Engineer: The target is a bacterial 2Fe-2S ferredoxin-type domain-containing protein: MAEVTLTLDGKERVITVGSETILEAAIKAGVEAPFSCRSAICSTCMAKLEEGTVKMDMNHVLTDEELADGYIVTCQSHPTSDKVRINYDF

The starting antibody Fv is: VH: EVKLVESGGGLVKPGGSLKLSCAASGFNIRYKITSWVRQTADKRLEWVASIGFFGGTEYSGSVKGRFTISRDIARNILYLQMSSLRSEDTAMYYCARVKHASLAFDHWGQGTLVTVSS VL: DVVVTQTPLSLPVSLGDQASISCRSSEVIELINGVYYLEWYLQKPGQSPKLLIYKASRRFPGVPDRFSGSGSGTDFTLKISRVEAEDLGVYYCFDHSPSTRKFGGGTKLEIK

Predicted structure:
Amino acid sequence: MAEVTLTLDGKERVITVGSETILEAAIKAGVEAPFSCRSAICSTCMAKLEEGTVKMDMNHVLTDEELADGYIVTCQSHPTSDKVRINYDF
Amino acid sequence: EVKLVESGGGLVKPGGSLKLSCAASGFNIRYKITSWVRQTADKRLEWVASIGFFGGTEYSGSVKGRFTISRDIARNILYLQMSSLRSEDTAMYYCARVKHASLAFDHWGQGTLVTVSS
Amino acid sequence: DVVVTQTPLSLPVSLGDQASISCRSSEVIELINGVYYLEWYLQKPGQSPKLLIYKASRRFPGVPDRFSGSGSGTDFTLKISRVEAEDLGVYYCFDHSPSTRKFGGGTKLEIK
């Protein structure tokens, strides 16, 4: 179980994430996180990783540059550290 | 400091073409949704086009097939290529920034005027 | 095709009055993960529009708390609890959902 602090709409929320993705845990906790839309311009479940580490189920969603800049796709992401901080308000 | 500066507006005849630019500073357009919104003389606002983080594009029905939104990520510039211009395309064209999670135009430029007249 | 209608078209007020502006969509506004992506903007004379409210009810940072947004389904409201001179201008609602992306026609808030 990992502690994930997430920023959305200028507010921090702390959730607990087990084996599910960060997005799945956020939705279960009642966070209004972006997850999908039918538009070609949607960035889906993107967040910026500010603290901690994650593993993504699929390695090819983001470019190496985007990963180096700290961007993750929370619908694919699992914490690999005890504490994680992410920011949806990028 | 987030700033958006539009340019390239002017007078053009019906059927003509014009390319608008929006120079962005204080953020990287690569990681935002960026949009064009226009305002006609009667003060009505209309969303025109958007380009997203992954480069996907969307257009209003009134401009689809005639306008192309694009960007130069290295120079941090958003473009709108307008073709087959009509009198109803006459408007002040604003560029605007959108954060993906809030989906709101949180910063606007000052606009560039496009006049389509014979 | 979706039509977004604002009422009233003109709203004359005295300073200190409460003001209420309605935004109504001809179809139920798309709900995405429990969120209405409905926004309110103010355009002062000679300026570009500025964001006031997003996600129907959230104030953008720096917007005074006298502004509040509410609503659901097809009907949304912007309220100003005590109008100040800086609040005068034209208010627009916007349905930012991917299937719509339509502005209302605007409401001019002006001194009577």
């Amino acid at each position: 179980m990992a502690e994930v602090t997430l920023t959305l709409d200028g507010k921090e929320r702390v959730i607990t994430v087990g084996s599910e993705t960060i997005l799945e845990a956020a939705i279960k906790a009642g966070v209004e996180a972006p997850f999908s839309c039918r538009s070609a311009i949607c960035s889906t479940c993107m967040a910026k990783l500010e603290e901690g580490t994650v593993k993504m189920d699929m390695n090819h969603v983001l470019t190496d540059e985007e990963l180096a800049d700290g961007y993750i796709v929370t619908c694919q992401s699992h914490p690999t550290s005890d504490k994680v901080r992410i920011n949806y308000d990028f | 400091e987030v700033k958006l500066v539009e340019s390239g507006g002017g007078l053009v005849k019906p059927g003509g073409s014009l390319k608008l630019s929006c120079a962005a500073s204080g953020f990287n357009i690569r990681y935002k949704i960026t949009s064009w919104v226009r305002q006609t003389a009667d003060k009505r606002l209309e969303w025109v086009a958007s380009i997203g983080f992954f480069g996907g594009t969307e257009y209003s029905g009134s401009v689809k097939g005639r306008f192309t939104i694009s960007r130069d990520i290295a120079r941090n510039i958003l473009y709108l290529q307008m073709s087959s211009l009509r009198s109803e395309d006459t408007a002040m064209y604003y560029c605007a920034r959108v954060k993906h999670a809030s989906l709101a135009f949180d910063h606007w430029g000052q606009g560039t005027l496009v006049t389509v007249s014979s | 095709d979706v039509v977004v209608t604002q009422t009233p078209l003109s709203l004359p007020v005295s300073l200190g009055d409460q003001a209420s502006i309605s935004c109504r969509s001809s179809e139920v506004i798309e709900l995405i993960n429990g969120v209405y992506y409905l926004e309110w903007y103010l355009q002062k004379p000679g300026q570009s529009p500025k964001l006031l409210i997003y996600k129907a009810s959230r104030r953008f940072p720096g917007v005074p708390d006298r502004f509040s947004g509410s609503g659901s389904g097809t009907d949304f409201t912007l309220k100003i609890s005590r109008v100040e001179a800086e609040d005068l201008g034209v208010y627009y609602c916007f349905d930012h959902s991917p299937s719509t992306r339509k502005f209302g026609g605007g409401t001019k808030l002006e001194i009577k």

Where do they meet?

Analyst: Nothing here is measured; every structure and every effect on binding is a model's prediction. Numbering is sequential along each chain, and residues not marked heavy or light are the target's. The heavy loops cover Ser43, Met46 and the terminal Phe90, and reach acidic Glu66. The light chain meets Asp9 and the loop from Glu32 to Phe35. Each variant is built on the best design so far, the template.

Engineer: Heavy Lys32 rests on Phe90, and light Arg58 forms salt bridges with Asp9 and Glu32. Do heavy Lys32 to Tyr and light Arg58 to Lys make a weaker binder?

Analyst: Not weaker, just about equivalent in the prediction, so the template stays. The tyrosine still meets Phe90, and the lysine touches Asp9 without either bridge, hinting that those bridges matter little.

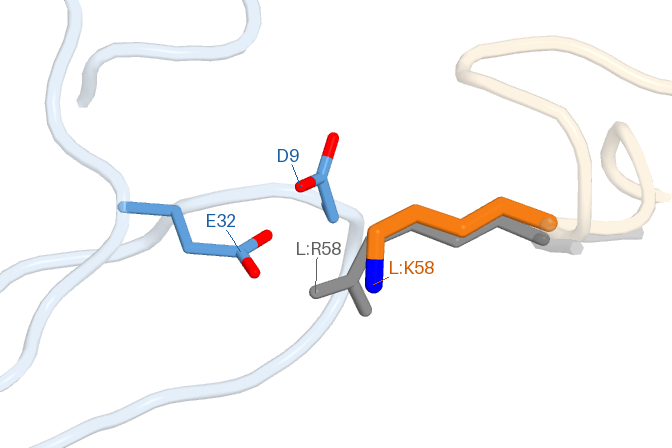
Light Arg58 to Lys near Asp9 and Glu32, with the old side chain gray, the new one orange and target residues blue. Dashes in these pictures mark polar contacts in a single prediction; the text follows the consensus of the predictions, so the two can differ.

Engineer: Heavy Tyr31 touches Glu66, Asp69, Tyr71 and Phe90; heavy Phe54 touches Ser43, Met46 and Leu62; light Tyr54 hydrogen-bonds to Asp9. How do heavy Tyr31 to Lys, heavy Phe54 to Val and light Tyr54 to Ile stack up against the template?

Analyst: Far behind it in predicted binding, with no reliable placement on the target. Losing so much aromatic surface could explain that, but no edit can be singled out.

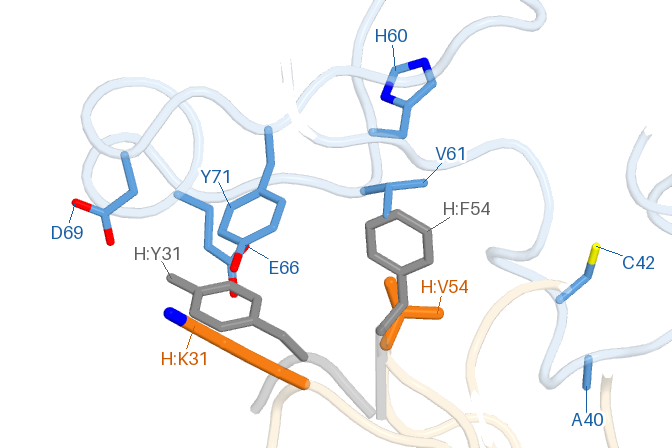
Heavy Tyr31 to Lys and heavy Phe54 to Val, with target residues including Val61, Glu66, Asp69 and Tyr71.

Engineer: I'm deciding whether to order heavy Leu103 to Phe, where the leucine has no lasting target contact. Does it bind better or worse?

Analyst: Worse; predicted binding drops. The ring reaches Thr44, but heavy Tyr31, heavy Lys32 and heavy Phe53 stop packing against Phe90. In these surroundings, the added bulk may cost more than it gains.

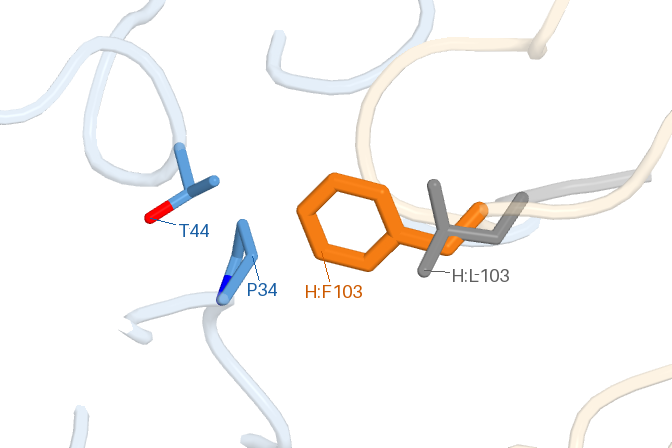
Heavy Leu103 to Phe beside Pro34 and Thr44.

Engineer: Light Val35 lies against Glu32. Does light Val35 to His represent an improvement?

Analyst: No, a large predicted regression, and the complex has no dependable arrangement. A bigger, polar ring may not fit where the compact valine sits.

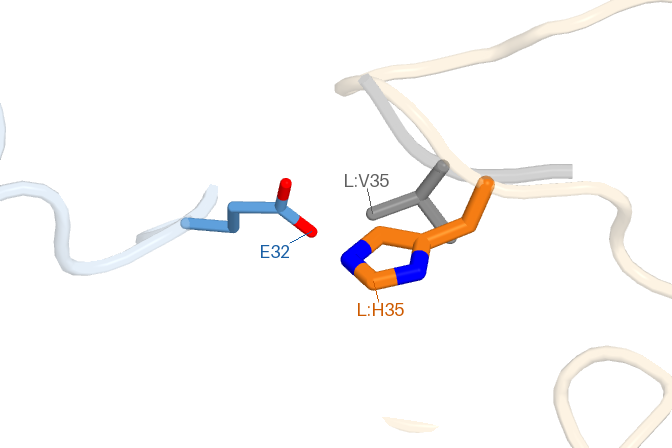
Light Val35 to His beside Glu32.

Engineer: Take heavy Tyr31 to Leu, heavy Lys32 to Tyr and heavy Gly56 to Asn. The old tyrosine hydrogen-bonds to Asp69 and shares Phe90 with the lysine, while the glycine grazes Ala40 and Ile41. With only these differences, would binding remain the same?

Analyst: No, it is predicted to increase, and this becomes the template. The antibody shifts: leucine meets Met46, Glu66 and Tyr71, asparagine meets Ala40, and the new tyrosine only brushes Ser43 and Phe90. Heavy Arg30 gains a hydrogen bond to the Val61 backbone. The edits may jointly allow a better fit.

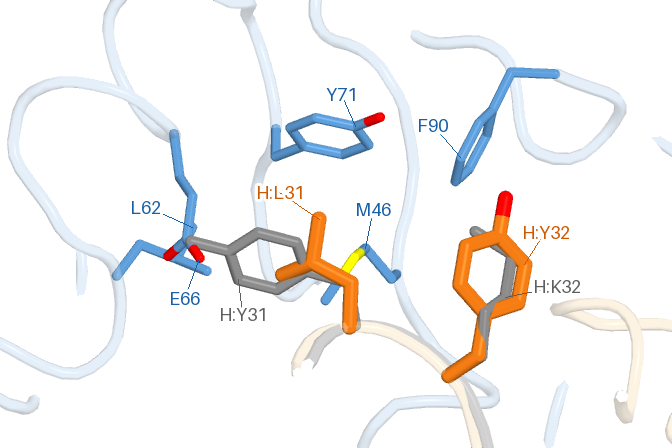
Heavy Tyr31 to Leu and heavy Lys32 to Tyr near Met46, Glu66, Tyr71 and Phe90, with the old binder laid onto the new pose.

Engineer: Heavy Arg30 also forms a salt bridge with Glu66, and light Pro98 touches Phe35. Do heavy Arg30 to Asn and light Pro98 to Tyr weaken the binder?

Analyst: Yes, it is predicted to be weaker. The tyrosine finds Ser36 and Arg38, while the asparagine only hydrogen-bonds to Glu66. A short, neutral amide probably cannot replace arginine's reach and charge, though either edit could be responsible.

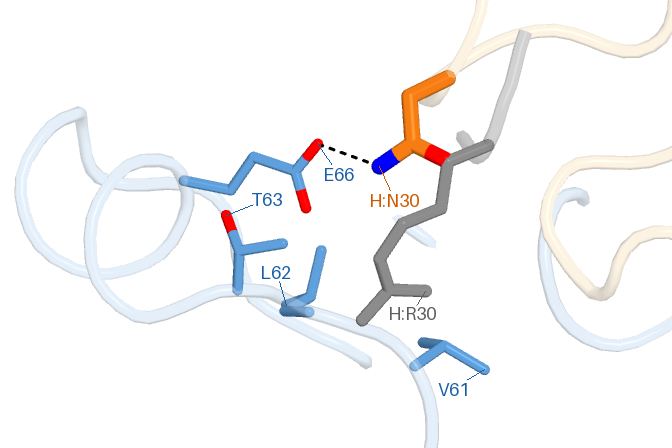
Heavy Arg30 to Asn near Val61, Leu62, Thr63 and Glu66.

Engineer: Consider heavy Leu31 to Thr, heavy Phe53 to Asn, heavy Ala101 to Val and light Tyr54 to Arg. The leucine and phenylalanine share Met46, the alanine fits against Pro34 and Tyr88, and the tyrosine holds Asp9. How does this variant compare?

Analyst: Its computed binding is far behind the template's, and its position is uncertain. Lost hydrophobic packing and crowding at the alanine's site are both plausible causes.

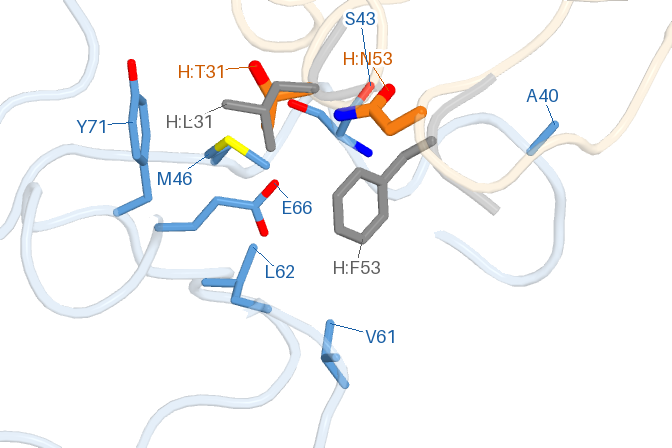
Heavy Phe53 to Asn and heavy Leu31 to Thr near Ser43, Met46, Leu62 and Tyr71, with the variant laid onto the earlier pose.

Engineer: Heavy Phe53 covers Ser43, Met46, Val61 and Leu62, and heavy Phe54 covers Cys42 and Val61. If I order heavy Phe53 to Val with heavy Phe54 to Ala, is binding better or worse?

Analyst: Better; predicted binding improves, and both edits enter the template. Valine keeps Ser43, and alanine skims Ile41 and Val61. The antibody shifts, bringing heavy Tyr32 and heavy Lys99 onto Phe90 and heavy His100 onto Thr44. Shedding the rings seems to let the other heavy loops settle, despite some lost packing.

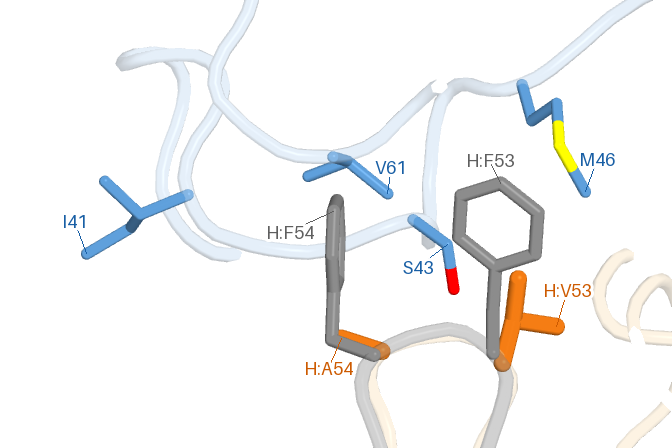
Heavy Phe53 to Val and heavy Phe54 to Ala near Ile41, Ser43, Met46 and Val61, with the old binder laid onto the new pose.

Engineer: Light Arg58 bridges to Asp9 and Glu32 but lies near positive Lys11. Is light Arg58 to Gly an improvement?

Analyst: No; modelled binding is neither better nor worse, so arginine stays. Glycine makes no stable contact. Repulsion from Lys11 and the cost of stripping water from charges may offset what the bridges provide.

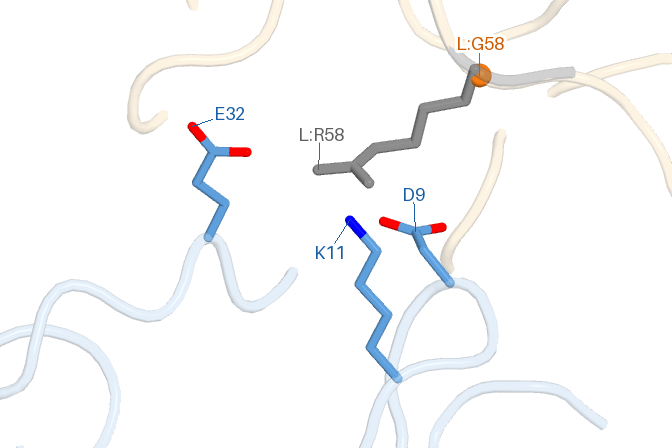
Light Arg58 to Gly near Asp9, Lys11 and Glu32.

Engineer: Heavy Arg30 holds Val61 and Glu66, heavy Leu31 touches Glu66 and Tyr71, and light Lys55 pairs with Asp9. Would binding remain the same with heavy Arg30 to Val, heavy Leu31 to Phe and light Lys55 to Trp?

Analyst: No, it is expected to decrease sharply, and no convincing binding geometry emerges. Hydrophobic side chains replace the positive partners of both Glu66 and Asp9, which likely suits those acids poorly.

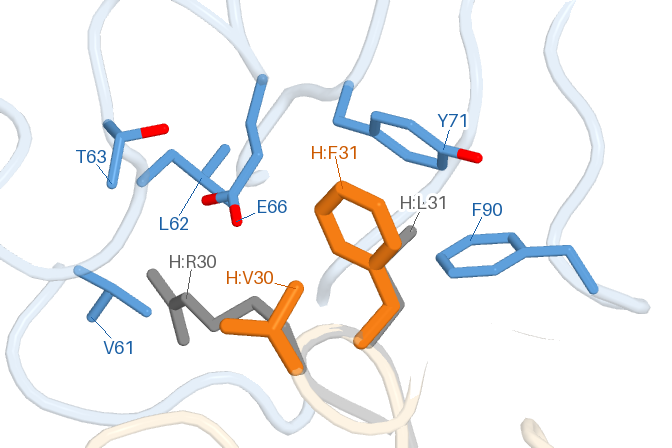
Heavy Leu31 to Phe and heavy Arg30 to Val near Val61, Glu66 and Tyr71, with the variant laid onto the earlier pose.

Engineer: Heavy Leu103 still lacks a firm contact. Does heavy Leu103 to Phe make the present template a weaker binder?

Analyst: Not weaker; predicted stronger, in fact, and it is kept. The ring now packs against Pro34 as well as Thr44, while heavy Lys99 and heavy His100 gain hydrogen bonds to the Phe90 backbone. The same edit hurts the starting design, so the intervening heavy-chain edits and shifts probably make room for it.

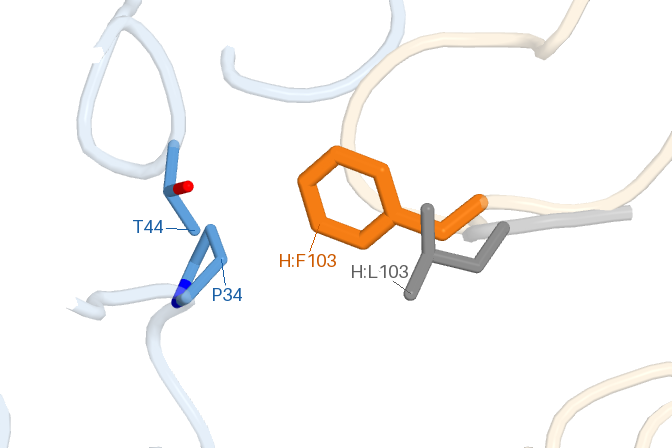
Heavy Leu103 to Phe beside Pro34 and Thr44.

Engineer: How do light Ile29 to Leu, light Gly34 to Asn, light Arg58 to Lys and light Arg101 to His stack up? Light Arg58 bridges to Asp9 and Glu32, the glycine grazes Glu32, and the others have no consistent contact.

Analyst: Ahead in predicted binding, so this becomes the template. Lysine touches Asp9 without the bridges, asparagine still only grazes Glu32, and leucine and histidine stay unengaged. Neighbouring light Asn33 gains packing against Glu32 and a hydrogen bond to the Val31 backbone. The benefit may therefore be indirect, and no single edit can claim it.

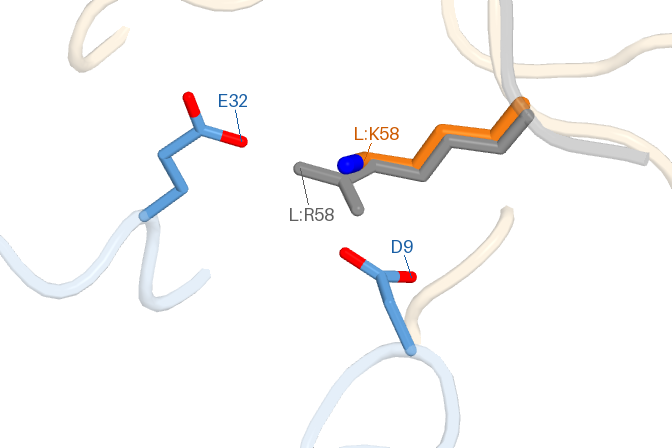
Light Arg58 to Lys near Asp9 and Glu32.

Engineer: Heavy Tyr32 lies against Phe90. Before I order heavy Tyr32 to Arg, does it bind better or worse?

Analyst: Worse; computed binding drops. Arginine hydrogen-bonds to the Phe90 backbone, while heavy Lys99 and heavy His100 lose their bonds there. It appears to compete with them while giving up aromatic packing.

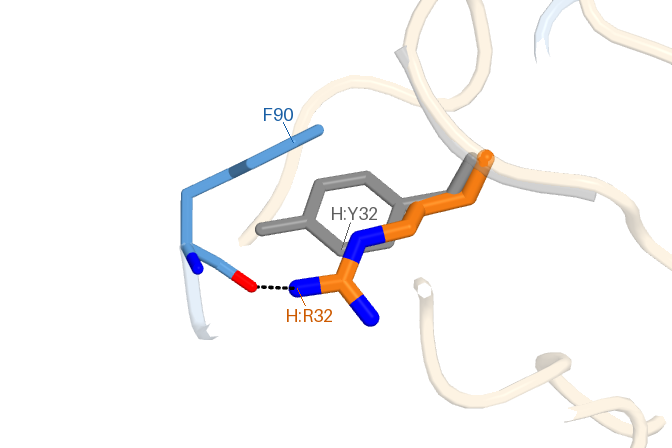
Heavy Tyr32 to Arg beside Phe90.

Engineer: Take heavy Arg30 to Tyr, heavy Leu31 to Trp, heavy His100 to Ile and light Asn33 to His. The arginine and leucine meet Glu66, heavy His100 hydrogen-bonds to Met46 and Phe90, and the asparagine to Val31 and Ala33. Does this improve binding?

Analyst: No, the prediction is a severe regression, without a trustworthy pose. Side-chain bonds to target backbone need precise geometry, and disturbing them on both chains probably removes too much support.

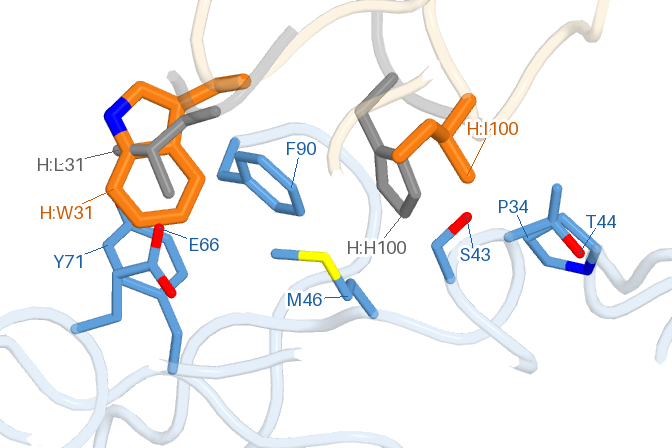
Heavy His100 to Ile and heavy Leu31 to Trp near Thr44, Met46, Glu66, Tyr71 and Phe90.

Engineer: Heavy Arg30 grips Val61 and Glu66, and heavy Tyr32 meets Phe90. If heavy Arg30 to Tyr and heavy Tyr32 to Leu were the only differences, would binding remain the same?

Analyst: No, it is predicted to fall steeply. The new residues still pack against Glu66 and Phe90, respectively, but the salt bridge and the Val61 hydrogen bond vanish. That points toward losing arginine, without clearing the leucine.

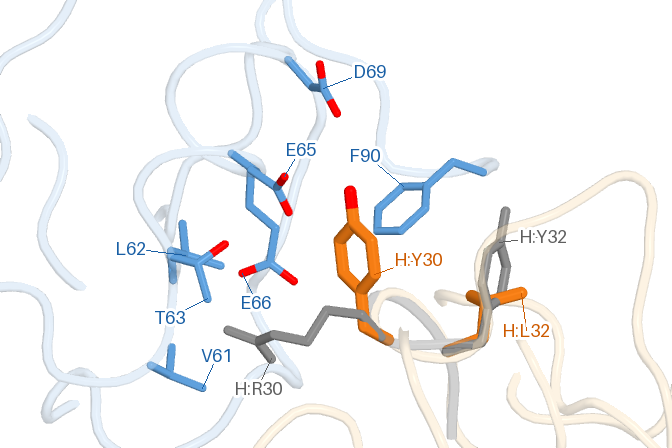
Heavy Arg30 to Tyr and heavy Tyr32 to Leu near Val61, Glu66 and Phe90.

Engineer: Light Asn33 bonds to the Val31 and Ala33 backbone and touches Glu32 and Phe35; light Asn34 brushes Glu32. Do light Asn33 to Thr and light Asn34 to Gly make a weaker binder?

Analyst: Yes, much weaker by prediction. Neither new residue keeps hold of the target. Earlier templates tolerate that glycine, so the likelier cause is threonine, too short to reproduce the amide's bonds.

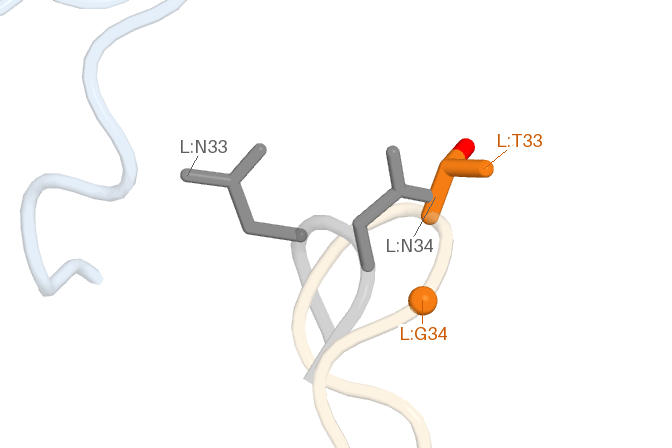
Light Asn33 to Thr and light Asn34 to Gly, with the old binder laid onto the new pose and no target residue close enough to draw.

Engineer: Heavy Arg30 holds Val61 and Glu66, heavy Tyr32 touches Phe90, and light Tyr54 bonds to Asp9. How do heavy Arg30 to Gly, heavy Tyr32 to Asn and light Tyr54 to Leu compare with the template?

Analyst: Far behind it in modelled binding. Glycine hardly reaches Glu66, asparagine and leucine lose contact, and heavy His100 loses its backbone bond to Phe90. The damage is probably spread across the interface.

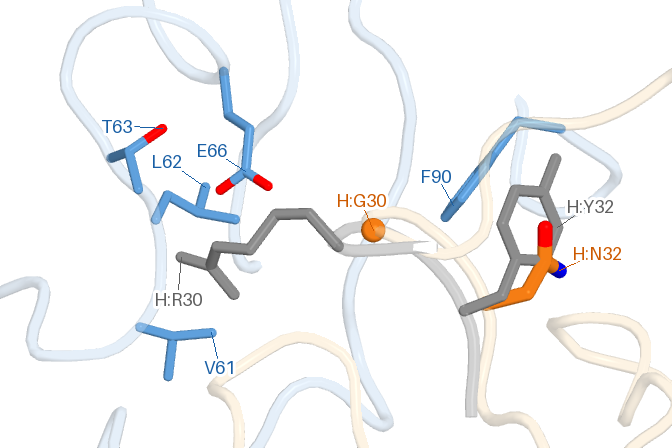
Heavy Arg30 to Gly and heavy Tyr32 to Asn near Val61, Glu66 and Phe90.

Engineer: Which design is best overall?

Analyst: The current template, which has a confidently modelled interface and is predicted to bind far better than the start: VH: EVKLVESGGGLVKPGGSLKLSCAASGFNIRLYITSWVRQTADKRLEWVASIGVAGNTEYSGSVKGRFTISRDIARNILYLQMSSLRSEDTAMYYCARVKHASFAFDHWGQGTLVTVSS VL: DVVVTQTPLSLPVSLGDQASISCRSSEVLELINNVYYLEWYLQKPGQSPKLLIYKASKRFPGVPDRFSGSGSGTDFTLKISRVEAEDLGVYYCFDHSPSTHKFGGGTKLEIK

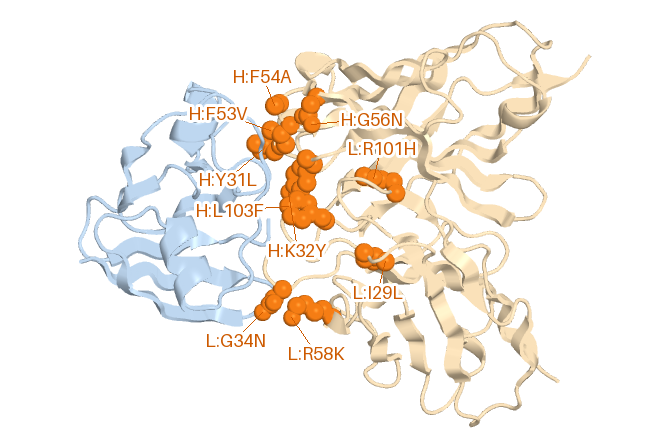
The whole final complex, with the target pale blue, the binder pale orange and side chains that differ from the start as orange spheres.

Engineer: What does this target want from a binder?

Analyst: On the heavy chain, the predictions favor long, positive Arg30 for target Glu66 and the Val61 backbone, with heavy Leu31 against Tyr71 and aromatic heavy Tyr32 against Phe90. Heavy Lys99 and heavy His100 bond to the target's terminus, and the histidine also holds Met46. Small residues are favored together at heavy 53 and 54, and in that remodelled setting heavy Phe103 pays off against Pro34 and Thr44.

On the light chain, they favor the amide of light Asn33 for the Val31 and Ala33 backbone, compact light Val35 by Glu32, and light Tyr54 and light Lys55 as polar partners for Asp9. Light 58 is tolerant. They disfavor arginine at heavy 32, histidine at light 35, and variants that strip away the polar anchors, though much of the evidence for those anchors comes from combined edits.